User: I have a target and a starting minibinder, and I want to learn what makes a design better here. The target is the large ribosomal subunit protein bL9 from bacteria, possibly only one domain of it.
Target sequence: MQIILLEGMNKLGNAGEIVNVKSGYARNFLIPQKKAIIANKKNKEDLQSKMNQINANNEKKINEAKSIKDQLEGFKLRLEMEANEDGALYGTINPKHIIQEINQNFTFNLVTDNLILGSIKSTGIHSLDLRLYDNLMAKIELEVTKKN
Starting binder, 92 residues: MPPNEFLRRKLDRYFGDEAETELAFQAFYQFFHESPGLDEEEGKREIARRLREVLPGLSEATYRLLAAIGYQYFMEGDEAEVERLIEELARQ
How does the starting design sit?

Advisor: Everything I can tell you is computed, both the structures and the verdicts: a model scores the predicted interface, and no binding has been measured.

In the modelled complex, helix 2 of the binder does much of the work. Its Glu18 hydrogen-bonds to the target's Asn94 and forms a salt bridge with the target's Lys96. Further along, Gln30 packs on target Ile116 and hydrogen-bonds to target Arg131, Phe32 packs on target Tyr25 and Phe29, and Glu34 forms a salt bridge with Arg131. Helix 4 covers another stretch of the target: Phe74 and Met75 pair backbone to backbone with target Tyr25 and Gly24, while Glu76 forms a salt bridge with target Lys22. From helix 1, the side chain of Asn4 reaches the backbone of target Asn28.

User: Start with helix 4. What does F74Q do?

Advisor: The mutation is predicted to be neutral, so the starting design remains the current lead. Phe74 packs on the target's Asn28 and shares a backbone-to-backbone hydrogen bond with the target's Tyr25. Gln74 loses the packing but keeps the backbone bond. That may be why so large a change in side chain costs little: the surviving contact doesn't depend on the side chain.

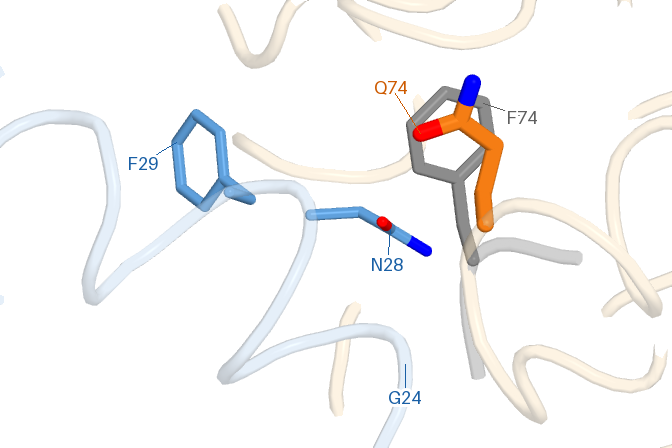
F74Q in close-up, with the old side chain in gray, the new one in orange and the target's Gly24, Asn28 and Phe29 in blue. The close-ups each come from a single predicted structure, whose polar contacts are dashed; the text goes by what most predictions agree on, which may be fewer bonds.

User: Now two mutations together: N4Q on helix 1 and E34D at the far end of helix 2.

Advisor: This design is a better predicted binder than the starting one, and it becomes the current lead with both mutations. Gln4 still hydrogen-bonds to the backbone of target Asn28, as Asn4 does, and Asp34 keeps the salt bridge with target Arg131. Both changes conserve the chemistry and alter only side-chain length. Nearby, the binder's Pro36 gains packing on target Lys11. Since the two mutations arrive together, the gain can't be assigned to either one.

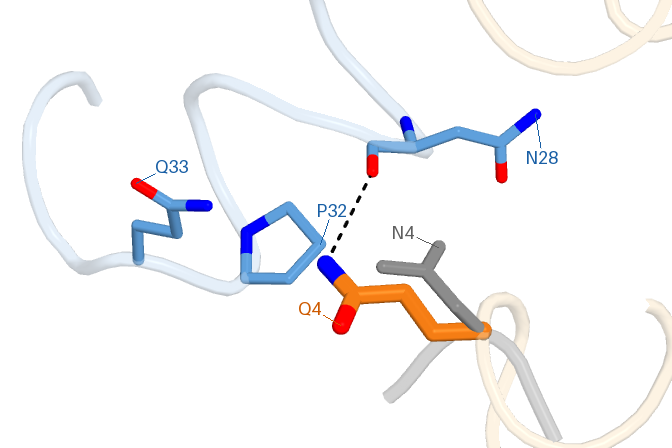
The N4Q mutation on helix 1, shown beside the target's Asn28, Pro32 and Gln33.

User: With those two in place, what about E18W on helix 2?

Advisor: By the model, this design is less likely to bind than the current lead, so Glu18 stays. Glu18 hydrogen-bonds to target Asn94 and both packs on and pairs its charge with target Lys96. Trp18 keeps only a light touch on Asn94. The likely reason is charge: tryptophan has no negative group to offer the lysine. A new backbone bond between the binder's Glu53 and target Ser119 doesn't make up for it in the prediction.

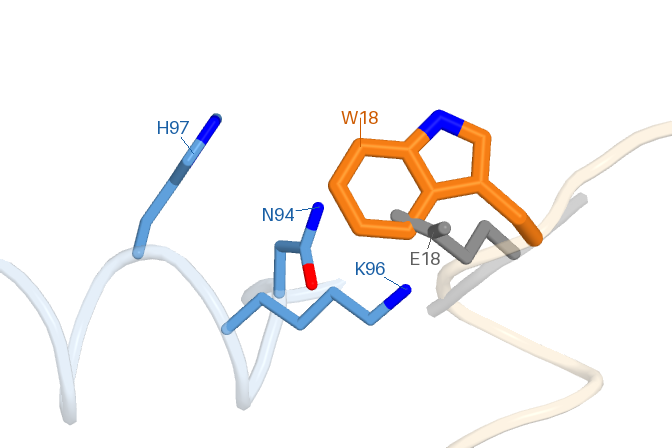
The E18W mutation, drawn with the target's Asn94, Lys96 and His97.

User: Next, P36G in the loop after helix 2, combined with M75F on helix 4?

Advisor: Predicted binding is unchanged, and neither mutation is carried forward. Pro36 packs on the target's Lys11 and Tyr25, whereas Gly36, with no side chain, only grazes that area. Phe75 still packs on target Lys22 and Tyr25, as Met75 does, though its backbone bond moves from target Gly24 to Tyr25. One bulky nonpolar side chain seems able to stand in for another at position 75. With both changes made at once, however, a small gain from one could be hiding a small loss from the other.

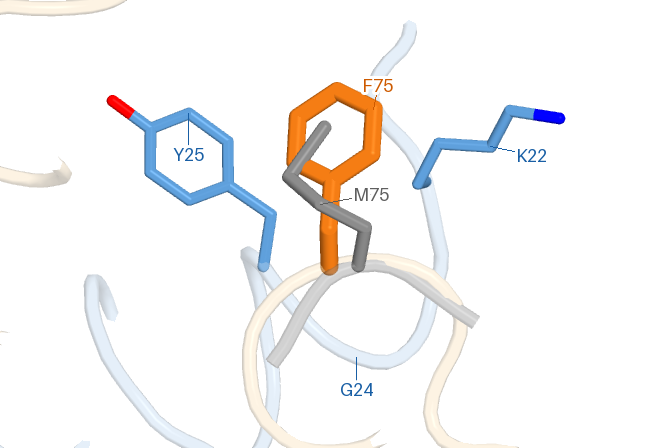
The M75F mutation on helix 4, with the target's Lys22, Gly24 and Tyr25.

User: What does Q30H do, in the middle of helix 2?

Advisor: It is predicted to be strongly beneficial, a large improvement, and His30 joins the current lead. In this lead, Gln30 already hydrogen-bonds to the backbone of target Asp113 and to target Arg131, and it packs on target Ile116. His30 keeps all of these, adds a hydrogen bond to the backbone of target Leu115 and also packs on Arg131. A plausible reading is that the flat aromatic ring offers both a packing surface and polar atoms. Other contacts shift too, including the loss of Gln4's bond to target Asn28, so the ring may not account for the whole gain.

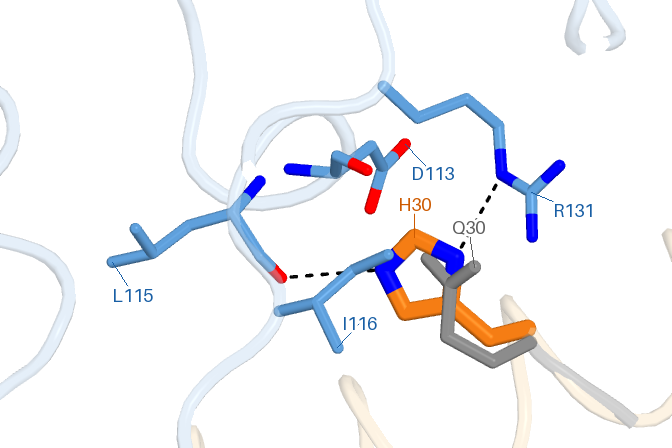
The Q30H mutation, with the target's Asp113, Leu115, Ile116 and Arg131 around it.

User: And E76P on helix 4?

Advisor: The new design is a poorer predicted binder, so Glu76 is kept. Glu76 packs on target Lys22 and forms a salt bridge with it. Pro76 gives that up, and its backbone instead bonds to target Ser23 and Gly24. Those two new bonds don't rescue the prediction, which suggests that the negative charge facing the lysine matters more.

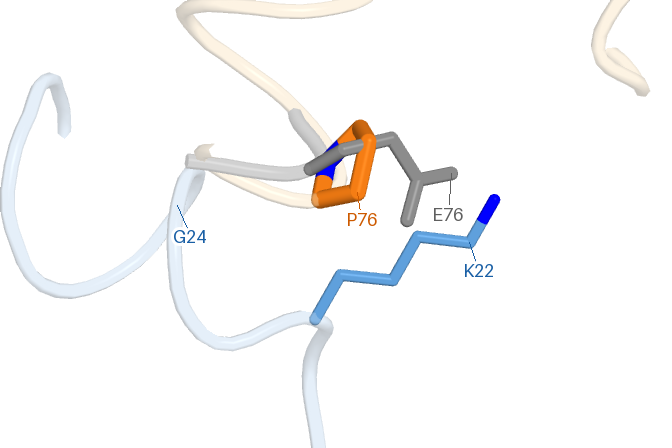
The E76P mutation, with the target's Lys22 and Gly24.

User: Back to position 18, with a gentler change: E18D?

Advisor: This one is neutral by the model, and the current lead keeps Glu18. Asp18 makes every contact that Glu18 makes: the hydrogen bond to target Asn94, and the packing and salt bridge with target Lys96. Aspartate is one carbon shorter but carries the same charge, which probably explains why it does as well where tryptophan does not.

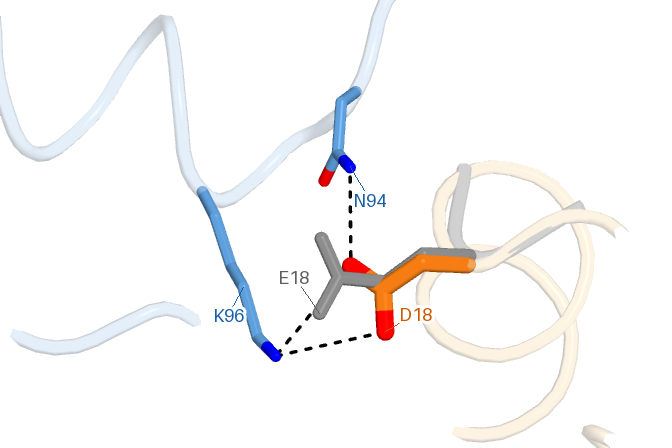
The E18D mutation, shown against the target's Asn94 and Lys96.

User: How about P56S, in a loop at the edge of the interface?

Advisor: Predicted binding stays level, and Pro56 remains. Pro56 packs on the target's Ser119 and Lys121, while the smaller Ser56 only brushes Lys121. Losing this bit of packing hardly registers, so the contact appears to contribute little.

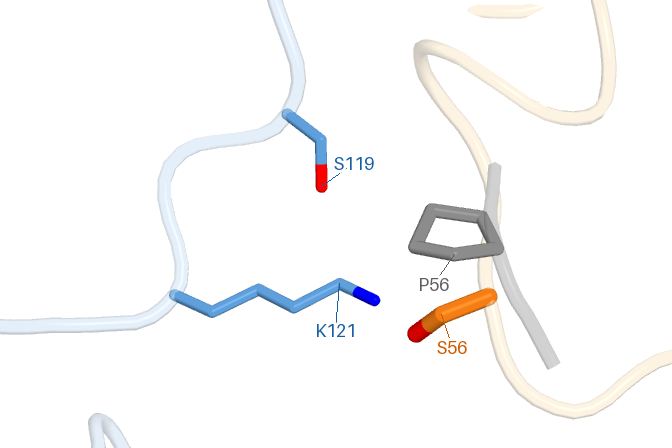
The P56S mutation, with the target's Ser119 and Lys121.

User: What about Y71N on helix 4?

Advisor: Predicted binding is reduced, so Tyr71 stays in the lead. Tyr71 hydrogen-bonds to target Lys22, and Asn71 makes no lasting contact with the target. Asparagine is polar too, but its side chain is much shorter, and that may be why the bond is lost. Several loop contacts also rearrange, including the loss of packing by binder Pro36 on target Lys11, so the missing bond may be only part of the story.

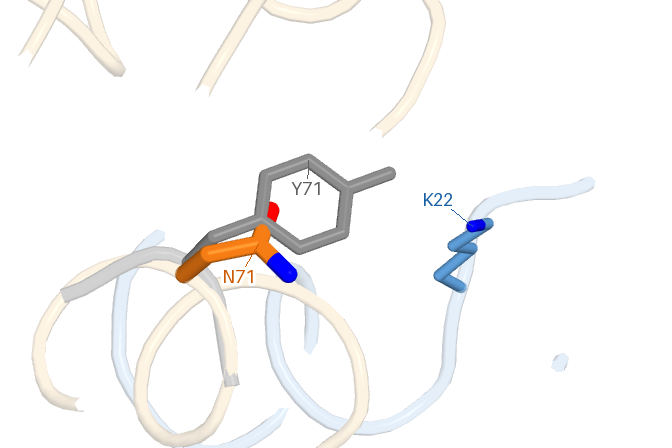
The Y71N mutation, next to the target's Lys22.

User: Then F32A, which cuts a large aromatic on helix 2 down to a methyl group?

Advisor: The smaller residue is predicted to be beneficial, and Ala32 enters the current lead. Phe32 packs on target Phe29, and its backbone hydrogen-bonds to target Tyr25. Ala32 retains both contacts, so the large ring seems unnecessary here. Elsewhere, Gln4 regains its bond to the backbone of target Asn28 and adds one to target Gln33, while Gln26 drops some contacts. The contacts don't settle which of these shifts matters most.

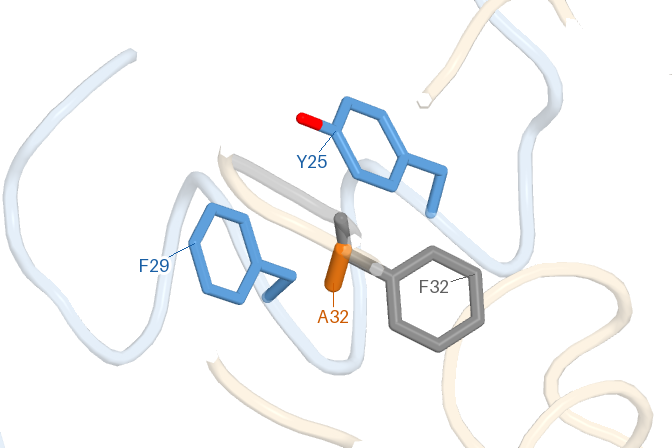
The F32A mutation, with the target's Tyr25 and Phe29.

User: Y73F on helix 4 removes just a hydroxyl. What happens?

Advisor: The model rates the two designs about equal, and Tyr73 is retained. Either residue packs on the target's Asn28 and bonds to it through the binder's backbone. The tyrosine hydroxyl has no listed contact with the target, so there is little for its removal to cost.

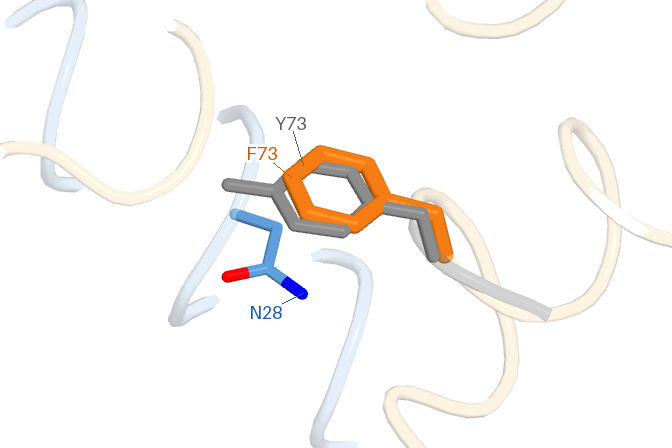
The Y73F mutation, with the target's Asn28.

User: The lead has changed since E18D was tried. What does that mutation do now?

Advisor: It is neutral again, and Glu18 is kept. With His30 and Ala32 present, Asp18 still hydrogen-bonds to target Asn94 and still packs on and pairs with target Lys96. Either acid seems to suit this lysine.

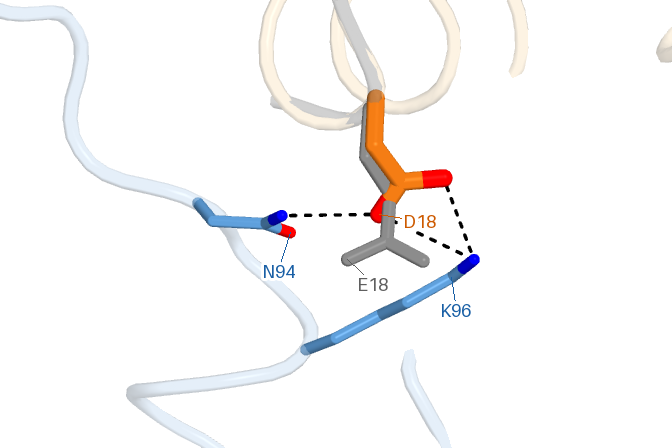
E18D on the updated lead, with the target's Asn94 and Lys96.

User: And E18D together with M1S at the very start of the chain?

Advisor: The pair makes no real difference to predicted binding, and neither mutation is adopted. Met1 has no steady contact with the target, and Ser1 merely skims target Pro32. Asp18 repeats the contacts of Glu18. With so little changing at the interface, a level result is unsurprising.

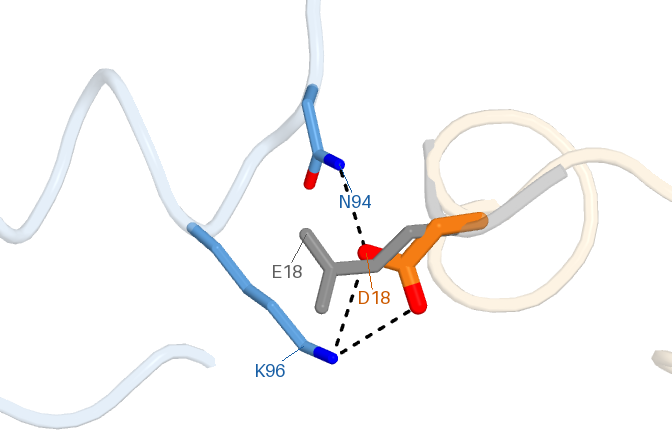
The E18D half of the M1S and E18D pair, with the target's Asn94 and Lys96.

User: Position 32 is now alanine. What if it becomes a large aromatic again, with A32Y?

Advisor: This design is a far poorer predicted binder, and Ala32 stays. Tyr32 keeps the backbone bond to target Tyr25 and the packing on target Phe29, and even adds packing on Tyr25. By contact count alone it should look good. Its bulk may force neighbors to adjust, since Gln4 loses its bond to target Gln33 and Glu22 and Gln26 lose theirs to target Thr112, but the contacts don't fully explain so large a drop.

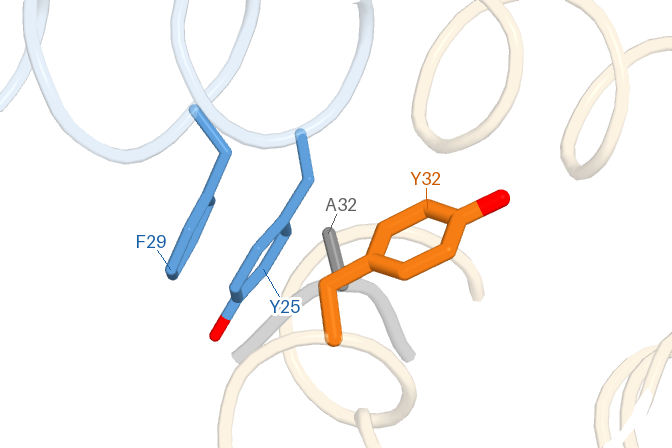
The A32Y mutation, with the target's Tyr25 and Phe29.

User: What about G57D, in the loop beside Pro56?

Advisor: The change is neutral by the model, so Gly57 remains. Gly57 has no steady contact with the target, and Asp57 only just reaches target Lys121. Opposite charges could attract here, but no salt bridge forms in the model, and Glu22 and Gln26 lose their bonds to target Thr112.

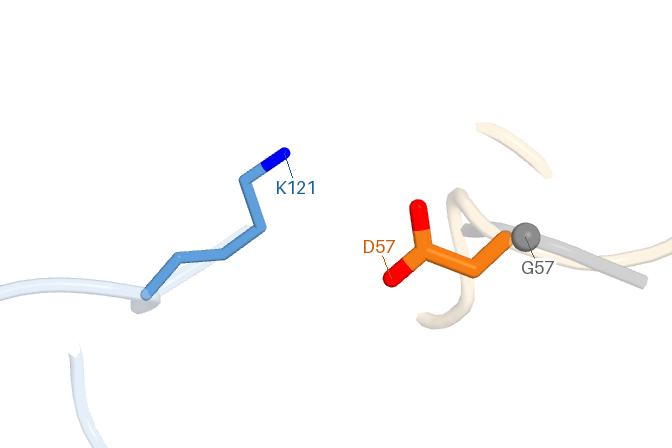
The G57D mutation, near the target's Lys121.

User: Position 34 holds an aspartate in the lead. What does D34S do?

Advisor: It is predicted to be deleterious, and Asp34 is kept. Asp34 forms a salt bridge with target Arg131, while Ser34 loses it and makes only slight contact with target Lys11. Serine is polar but uncharged, so the lost charge pairing is the likely cause, though some hydrogen bonds from Gln4, Glu22 and Gln26 shift as well.

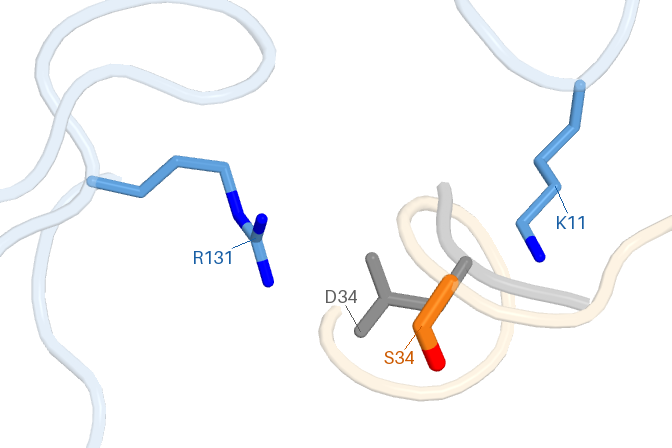
The D34S mutation, with the target's Lys11 and Arg131.

User: And S35E, right next to it?

Advisor: Predicted binding is essentially unchanged, and Ser35 stays. Ser35 has no steady contact, whereas Glu35 forms a new salt bridge with target Lys11. On the other side of the ledger, Met75 loses its backbone bond with target Tyr25. An added charge pair at the edge doesn't guarantee a better prediction.

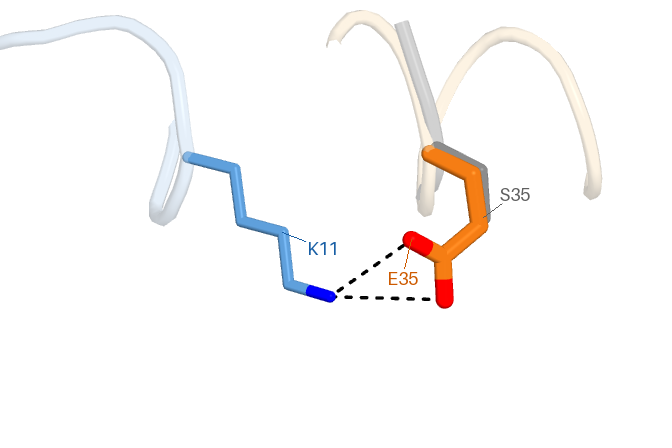
The S35E mutation, with the target's Lys11.

User: Finally, A19L and D34F together, both on helix 2?

Advisor: This design matches the current lead in the prediction, and neither mutation is taken up. Ala19 packs on target Thr92 and Asn94, and Leu19 keeps only Asn94. Phe34 swaps the salt bridge with target Arg131 for packing on Arg131 and Ile116. That nonpolar packing may offset the lost charge, but Leu19 could also be contributing, and the pair can't be separated.

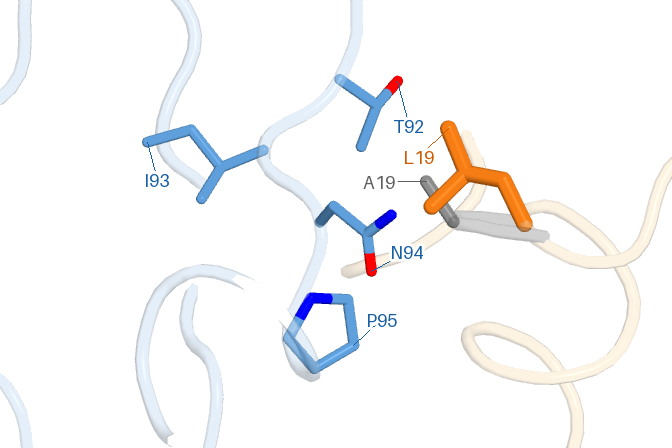
The A19L mutation, with the target's Thr92, Ile93, Asn94 and Pro95.

User: So which design comes out best, and what does it carry?

Advisor: The best is the lead that holds N4Q, E34D, Q30H and F32A, and the model rates it far above the starting design.
Final sequence: MPPQEFLRRKLDRYFGDEAETELAFQAFYHFAHDSPGLDEEEGKREIARRLREVLPGLSEATYRLLAAIGYQYFMEGDEAEVERLIEELARQ

Its modelled interface is confident. His30 bonds to the backbone of target Asp113 and Leu115, Asp34 pairs with target Arg131, and Gln4 reaches both the backbone of target Asn28 and target Gln33.

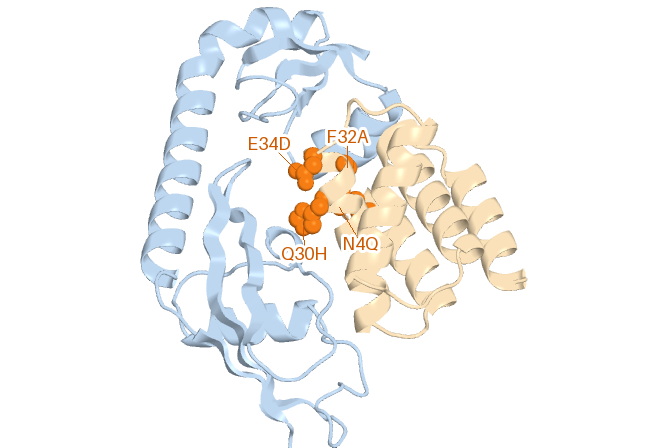
The whole final complex, with the target in pale blue, the binder in pale orange and the side chains that differ from the start as orange spheres.

User: What does this target want from a binder, then?

Advisor: The predictions favor acids placed opposite the target's basic residues. Position 18 wants a negative charge for Lys96, and glutamate and aspartate serve equally well there, while tryptophan does not. Glutamate at 76 suits Lys22, and proline there is best avoided. At 34, aspartate is favored over serine for Arg131, though phenylalanine holds level when Leu19 comes with it, so the charge may not be the only solution.

Position 30 favors histidine over glutamine, since it can pack and hydrogen-bond near Asp113, Leu115 and Ile116. Position 32 favors a small side chain: alanine beats phenylalanine, and tyrosine does far worse than alanine despite its extra contact. Tyrosine at 71, which reaches Lys22, is preferred to asparagine. Glutamine at 4 belongs to the best design, but its own share of the gain is unknown.

Other places look forgiving. Positions 73 and 74 tolerate the changes tried, perhaps because their backbone bonds survive, and the loop positions 35, 56 and 57 gain nothing from the swaps tested. The broader caution is that extra contacts, or an extra charge pair at the rim, don't by themselves predict better binding.